Engineer: Which surface of the target does this binder cover?

Analyst: It covers an acidic stretch of helix and neighbouring, partly hydrophobic loops on a sugar ABC transporter permease from Cyanophyceae. All structures and outcomes here are computed predictions of the interface, not measurements.

Engineer: The target sequence is: MSETAVQVIITLSDPQLKDEEMQEAIQNLQLEAKEVDGVEEAELISLEQAPPNSKSLGGFLLNQFKALVEIKKLPNLIKTLGSRLFGNQIIKVKAEKNGNKLEIEISNPEDLAKVMPEINKFIDNTKSI

The starting 86-residue minibinder, our first baseline, is: SIELDFPDERLVFKLDENNKPIKVFIFYKDDNGNNIFADQALKGDFSITVSGDSFTLKAKSSNTNDIFEDEFPLGPYKDDVAFLLQ

Backbone model:
Amino acid sequence: MSETAVQVIITLSDPQLKDEEMQEAIQNLQLEAKEVDGVEEAELISLEQAPPNSKSLGGFLLNQFKALVEIKKLPNLIKTLGSRLFGNQIIKVKAEKNGNKLEIEISNPEDLAKVMPEINKFIDNTKSI
Amino acid sequence: SIELDFPDERLVFKLDENNKPIKVFIFYKDDNGNNIFADQALKGDFSITVSGDSFTLKAKSSNTNDIFEDEFPLGPYKDDVAFLLQ
């Protein structure tokens, strides 16, 4: 197991999607993330407890997935996810490791350049422990 | 798609080009009526049975293989449910 891996939470925002369209979009992003070099795991986020009226189906958050990624490969993941966005879609990426936090938003692959200093700072701070 | 909306749940049936249901999304709602999470079942893993003024959806999750079974009033959705069963 890589001790340099970090869990990231990916949130998709698109006000024009109906809930079923959002669920399909987030699952497609999760499957694509799973194929990125350096991503060890990618999965939908289950709730700990289904609502009381649920009849034994579990459930997953509508607009988020989580991934475990080698920290030095984090830019590859973010670039890949950004390349799948169109229209008014926004992806928020949150990560935390060793008390260091990252929170960025992208709406296209060019946004990577804008957020790269924050990503590099996160990577550098996390490695120094 | 055909959408059936209830106080605690929302069902959305995705149809193929022959108007046959190929997937159902099951959304669970919070106390304010907002959809808070979903699961799904694929063609062959769900069925609808009408009895009196209600129907039962039985479904197996494509994500977990867990079984969902619940009864819903037909209410305003009588024609929608009939369409799904044609």

One variant combines Phe27→Arg, Tyr28→Trp, Ile36→Thr and Ile67→Tyr. On the target, Phe27 contacts Asp19, Glu20 and Leu62, Tyr28 meets Pro51 and Ser54, Ile36 grazes the loops, and Ile67's backbone bonds to Ser56. What happens to affinity?

Analyst: Predicted affinity falls sharply. No reliable pose emerges, so no single substitution can be blamed.

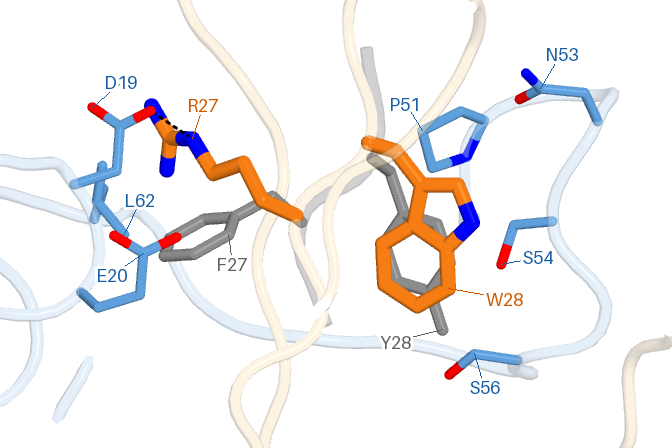
Tyr28→Trp and Phe27→Arg near target Asp19, Glu20 and Pro51, with old side chains gray, new ones orange and target residues blue. In every panel, a dashed line is a polar contact in that particular model; some don't hold up in repeat predictions, and the text doesn't count them.

Engineer: Is complex formation favoured by Arg10→His, Phe27→Asn, Asn35→Phe and Glu69→Asp? Arg10 pairs with target Glu20, Asn35 hydrogen-bonds to target Asp19, and Glu69 has no steady partner.

Analyst: It is strongly disfavoured in the prediction, which cannot place the binder with confidence.

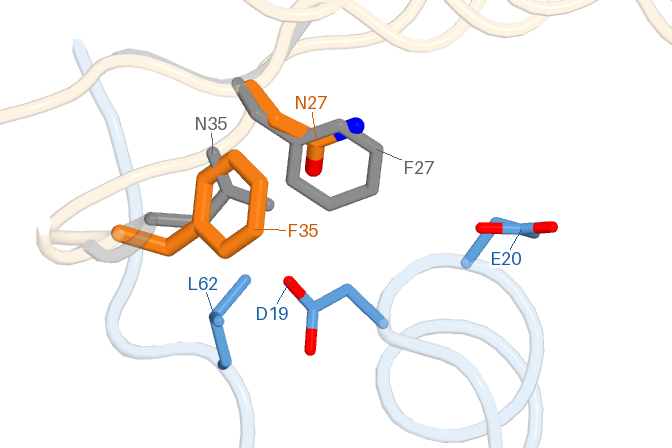
Phe27→Asn and Asn35→Phe, overlaid on the baseline pose, near target Asp19, Glu20 and Leu62.

Engineer: Comment on Val12→Lys with Phe27→His. Both original residues rest against target Glu20.

Analyst: They heavily disfavour predicted binding, again without a dependable pose. All three variants replace Phe27 with something more polar, suggesting that this position needs a hydrophobic side chain, though none isolates it.

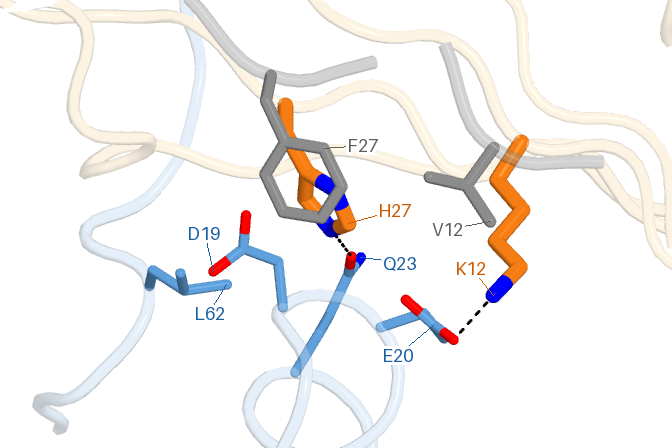
Phe27→His and Val12→Lys near target Asp19, Glu20 and Leu62.

Engineer: What do Ile26→Arg and Phe37→Tyr do to affinity? Ile26 grazes target Leu57, and Phe37 lies against target Phe60.

Analyst: They raise predicted affinity, giving a new baseline. The pose shifts, and Tyr37 reaches target Gln23, Leu44 and Phe60, bonding backbone to backbone with the last. Arg26 still only grazes the target, so the tyrosine may matter more.

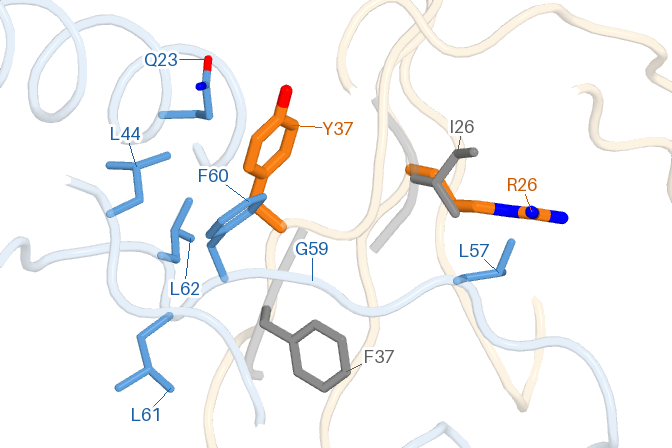
Phe37→Tyr and Ile26→Arg near target Gln23, Leu44, Leu57 and Phe60.

Engineer: Is complex formation favoured by Lys14→Arg, Phe27→Leu, Tyr37→Gly and Asn63→Leu? Both rings make the contacts described, Lys14 pairs with target Glu24, and Asn63 brushes target Phe60.

Analyst: It is favoured in the model, and all four carry forward. The pose shifts again. Arg14 keeps the salt bridge, Leu27 contacts target Asp19 and Glu20, and Leu63 covers target Gln27, Leu44 and Phe60. Gly37 plausibly makes room for Leu63 to take over that patch.

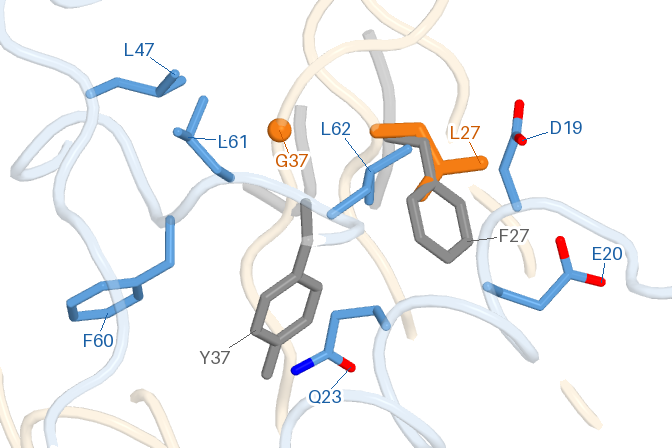
Tyr37→Gly and Phe27→Leu near target Asp19, Glu20 and Phe60.

Engineer: Comment on Leu27→Phe with Asn35→Val. Both current residues touch target Asp19, Asn35 with a hydrogen bond.

Analyst: The pair disfavours predicted binding. Phe27 regains target Leu62, but Val35 lacks the hydrogen bond and binder Val12 leaves target Glu20. The ring may fit this pose less well.

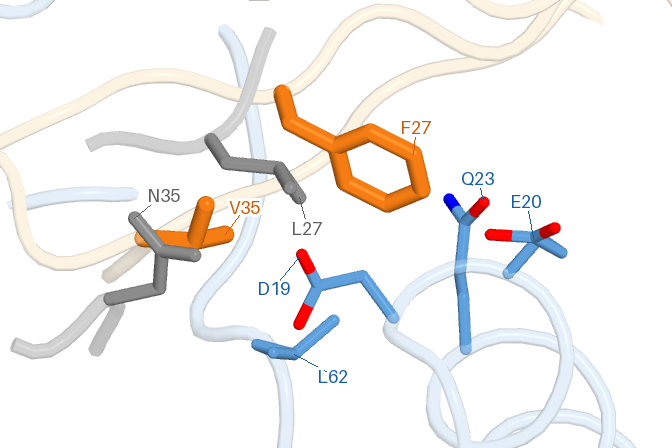
Leu27→Phe and Asn35→Val near target Asp19, Glu20 and Leu62.

Engineer: What do Asp8→Tyr and Ile36→Leu do to affinity? Asp8 touches target Asn53, while Ile36 contacts target Leu47 and pairs backbones with target Leu62.

Analyst: They lower computed affinity greatly. Tyr8 moves to target Pro52, and Leu36 keeps its packing but loses the backbone bond. Beta-branched isoleucine may hold the strand in better shape for pairing.

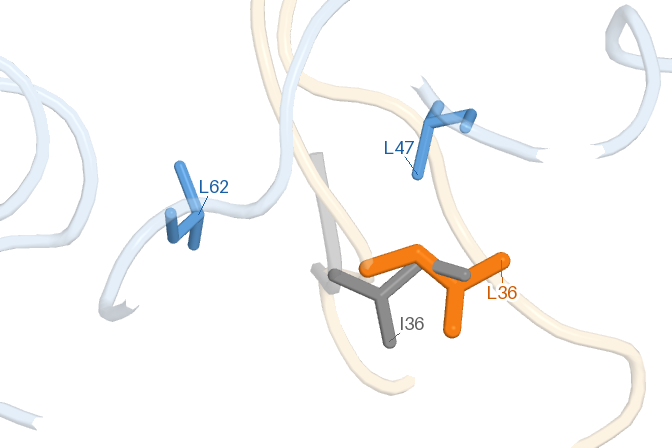
Ile36→Leu near target Leu47 and Leu62.

Engineer: Is complex formation favoured by Asp8→Asn, beside target Asn53, with Glu69→Gly, which has no steady partner to lose?

Analyst: Predicted formation is essentially unaffected, so the baseline stays. Both new residues only skim the target's loops, suggesting peripheral roles.

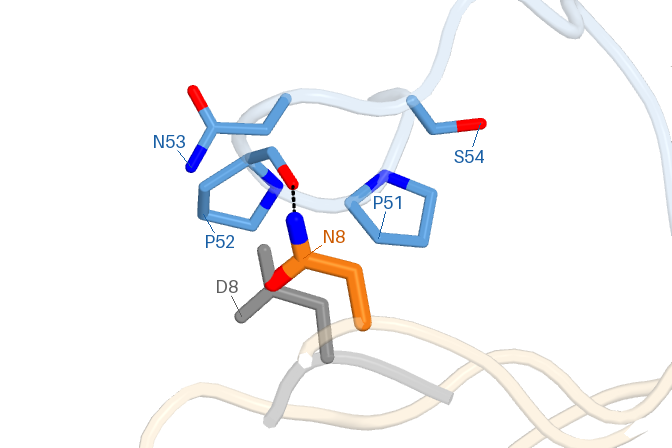
Asp8→Asn near target Pro52 and Asn53.

Engineer: Comment on Glu3→Arg, Asp8→Trp, Gln40→Tyr and Leu63→Ile. Glu3 sits near target Glu20, a like charge, and Gln40 hydrogen-bonds to target Gln23 and Gln27.

Analyst: They strongly disfavour modelled binding. Arg3 pairs with target Glu20 but approaches target Lys18, and Trp8 finds no steady partner. Tyr40 loses the bond to target Gln23, and Ile63 loses target Gln27. Any of these could contribute.

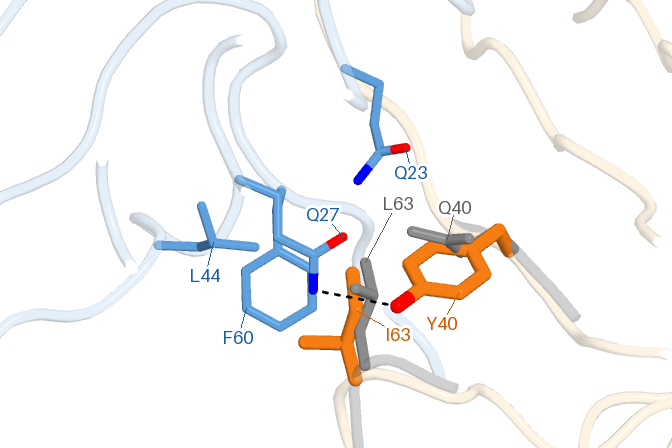
Leu63→Ile and Gln40→Tyr near target Gln23, Gln27, Leu44 and Phe60.

Engineer: What happens to affinity with Asn35→Lys, at target Asp19, and Leu63→Phe, on the patch around target Phe60?

Analyst: Predicted affinity drops steeply, although Lys35 forms a salt bridge with target Asp19 and Phe63 adds target Gln23. The contacts don't explain the loss.

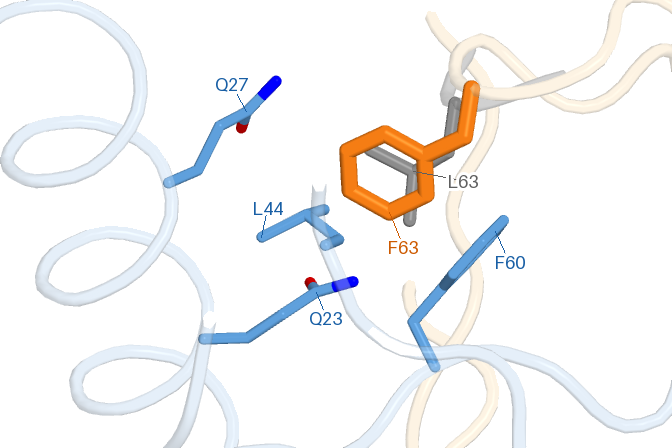
Leu63→Phe near target Gln23, Gln27, Leu44 and Phe60.

Engineer: Is complex formation favoured by Arg26→Asn and Gly37→Ile? Arg26 brushes target Ser56, and Gly37 skims the loop around target Phe60.

Analyst: It is heavily disfavoured in the model. Asn26 has no steady contact. Ile37 meets target Gln23, Phe60 and Leu62, but binder Leu27 and Tyr28 lose packing, so bulk here may unseat the neighbouring strand.

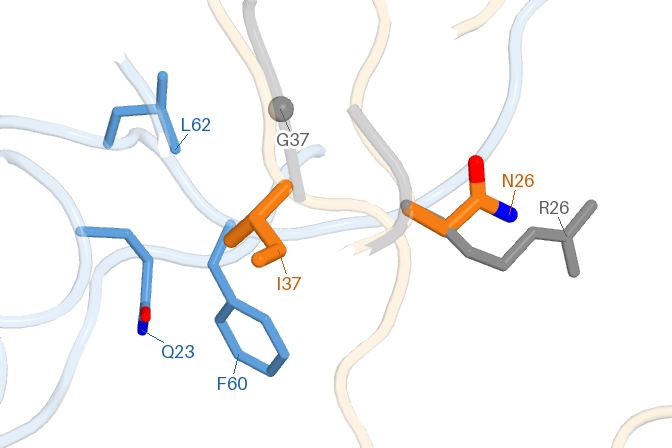
Gly37→Ile and Arg26→Asn, with the old binder overlaid on the new pose, and target Gln23, Phe60 and Leu62.

Engineer: Comment on Glu3→Lys, Asp8→Thr, Arg14→Lys and Ala38→Val. The first three face target Glu20, Asn53 and Glu24 respectively. Ala38 touches target Gln23 and pairs backbones with target Phe60.

Analyst: They greatly disfavour predicted binding. Each new residue engages those partners, and Val38 adds target Leu62, yet binder Leu27 and Tyr28 again lose contacts. Crowding by valine is one possible cause.

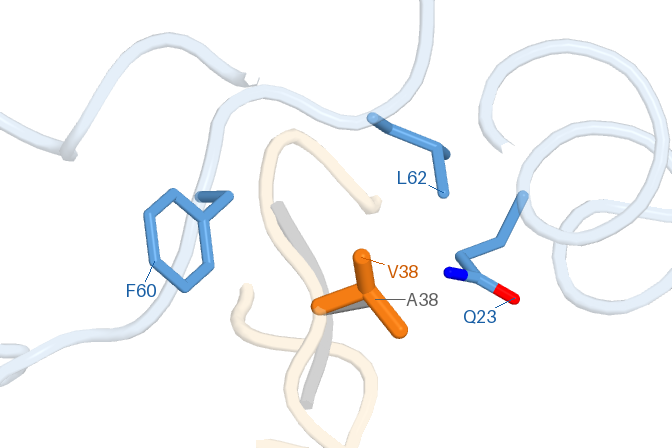
Ala38→Val near target Gln23, Phe60 and Leu62.

Engineer: What do Asp8→Ser and Arg14→Tyr, replacing partners of target Asn53 and Glu24, do to affinity?

Analyst: Expected affinity falls a long way. Ser8 has no steady contact, and Tyr14 hydrogen-bonds to target Glu20, probably a poor exchange for the salt bridge.

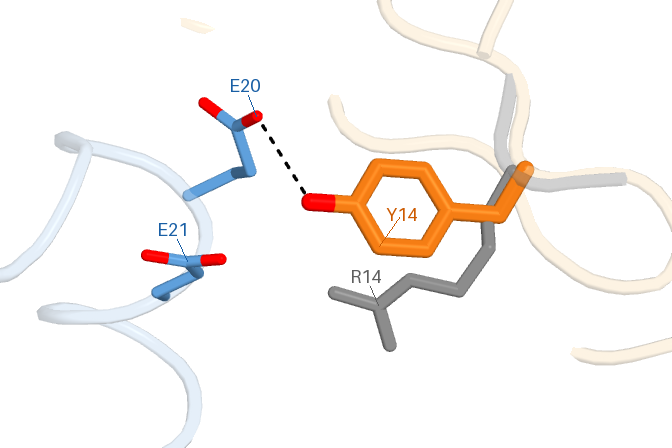
Arg14→Tyr, with the old binder overlaid on the new pose, near target Glu20 and Glu21.

Engineer: Is complex formation favoured by Glu9→His, Val12→Pro, Tyr28→Arg and Ala38→Gly? Glu9 has no steady partner, Val12 and Ala38 touch the target helix, and Tyr28 contacts target Leu47, Ser56, Gly58 and Gly59.

Analyst: It is predicted to be strongly disfavoured, with no trustworthy pose. Proline and glycine both tend to destabilise strands, so the binder's sheet may suffer.

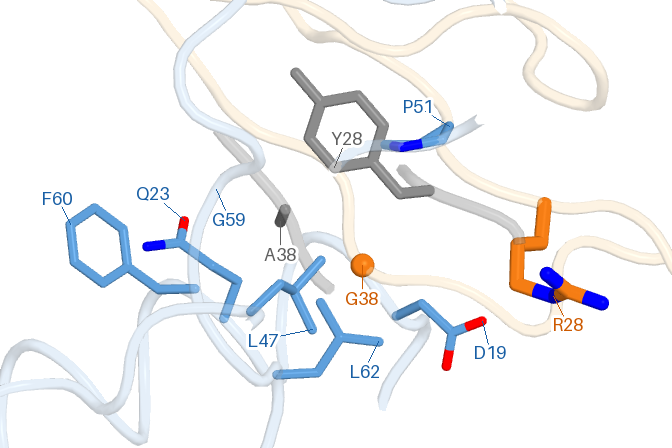
Tyr28→Arg and Ala38→Gly, overlaid on the baseline pose, near target Gln23, Leu47 and Phe60.

Engineer: Comment on Tyr28→His with Gly37→Phe. Both positions face target Leu47, the glycine only loosely.

Analyst: They sharply disfavour computed binding. Neither new ring makes much contact, binder Ala38 loses its backbone bond, and Leu63 leaves target Leu44. A large residue at 37 seems unwelcome once Leu63 is present.

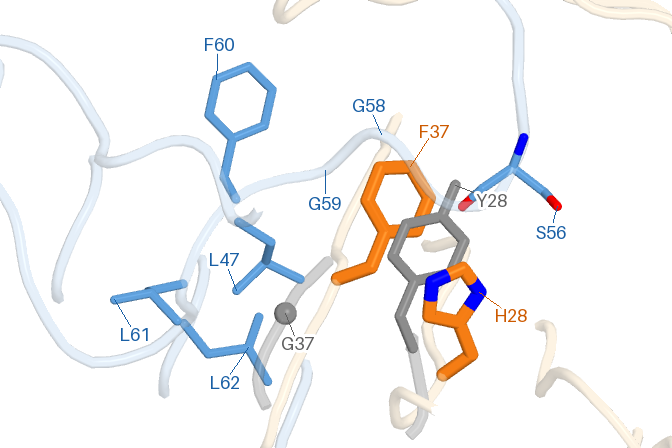
Tyr28→His and Gly37→Phe near target Leu47, Ser56 and Phe60.

Engineer: What do Asn35→Val and Thr64→Ser do to affinity? Asn35 bonds to target Asp19, and Thr64 rests on target Phe60.

Analyst: They raise predicted affinity, and this becomes the baseline. Val35 contacts target Asp19 and Leu62, Ser64 keeps target Phe60, and binder Arg10 pairs with target Asp19. Valine's hydrophobic contact may help, which would point to Phe27 in the earlier loss with Val35, though neither variant isolates it.

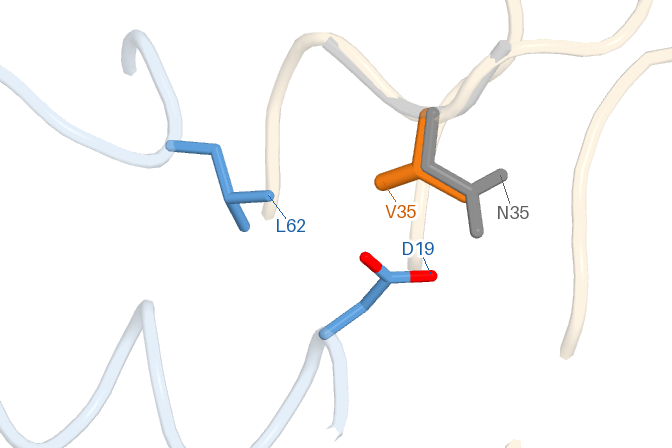
Asn35→Val near target Asp19 and Leu62.

Engineer: Is complex formation favoured by Asn19→Gly and Ala82→Glu? Neither binder residue steadily touches the target.

Analyst: Modelled formation is about the same, probably because both stay off the interface. The baseline stands.

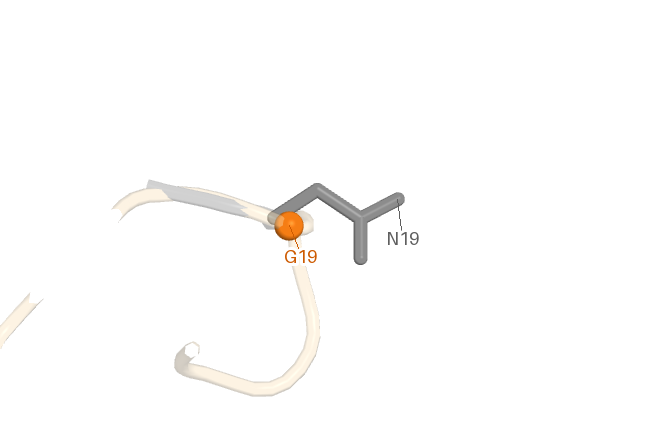
Asn19→Gly, with no target residue close enough to draw.

Engineer: Which design ranks highest overall?

Analyst: The one carrying Lys14→Arg, Ile26→Arg, Phe27→Leu, Asn35→Val, Phe37→Gly, Asn63→Leu and Thr64→Ser, predicted to bind far better than the start: SIELDFPDERLVFRLDENNKPIKVFRLYKDDNGNVIGADQALKGDFSITVSGDSFTLKAKSSLSNDIFEDEFPLGPYKDDVAFLLQ

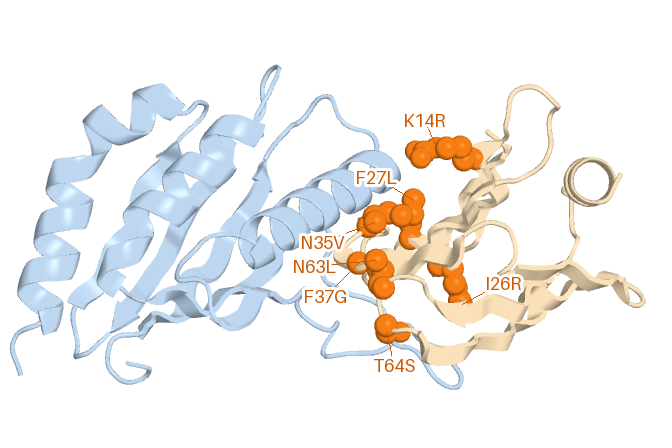
The final complex, with the target pale blue, the binder pale orange and side chains that differ from the start as orange spheres.

Engineer: What does this target want from a binder?

Analyst: The predictions favour a strand that pairs with the target's backbone, binder Ile36 with Leu62 and binder Ala38 with Phe60. Around it they favour hydrophobic packing: Leu63 on target Leu44 and Phe60, Tyr28 on target Leu47, Val35 on target Leu62, and Val12, Phe25 and Leu27 against the helix. That helix also takes polar partners, with binder Arg10, Arg14 and Lys23 meeting its acids and Gln40 its glutamines.

Since substitutions always come in groups, the warnings are inferences. The predictions argue against polar residues at binder position 27, bulk at 37 or 38 alongside Leu63, losing the positive charge at 14, and replacing Tyr28, Ile36 or Leu63, even with close relatives.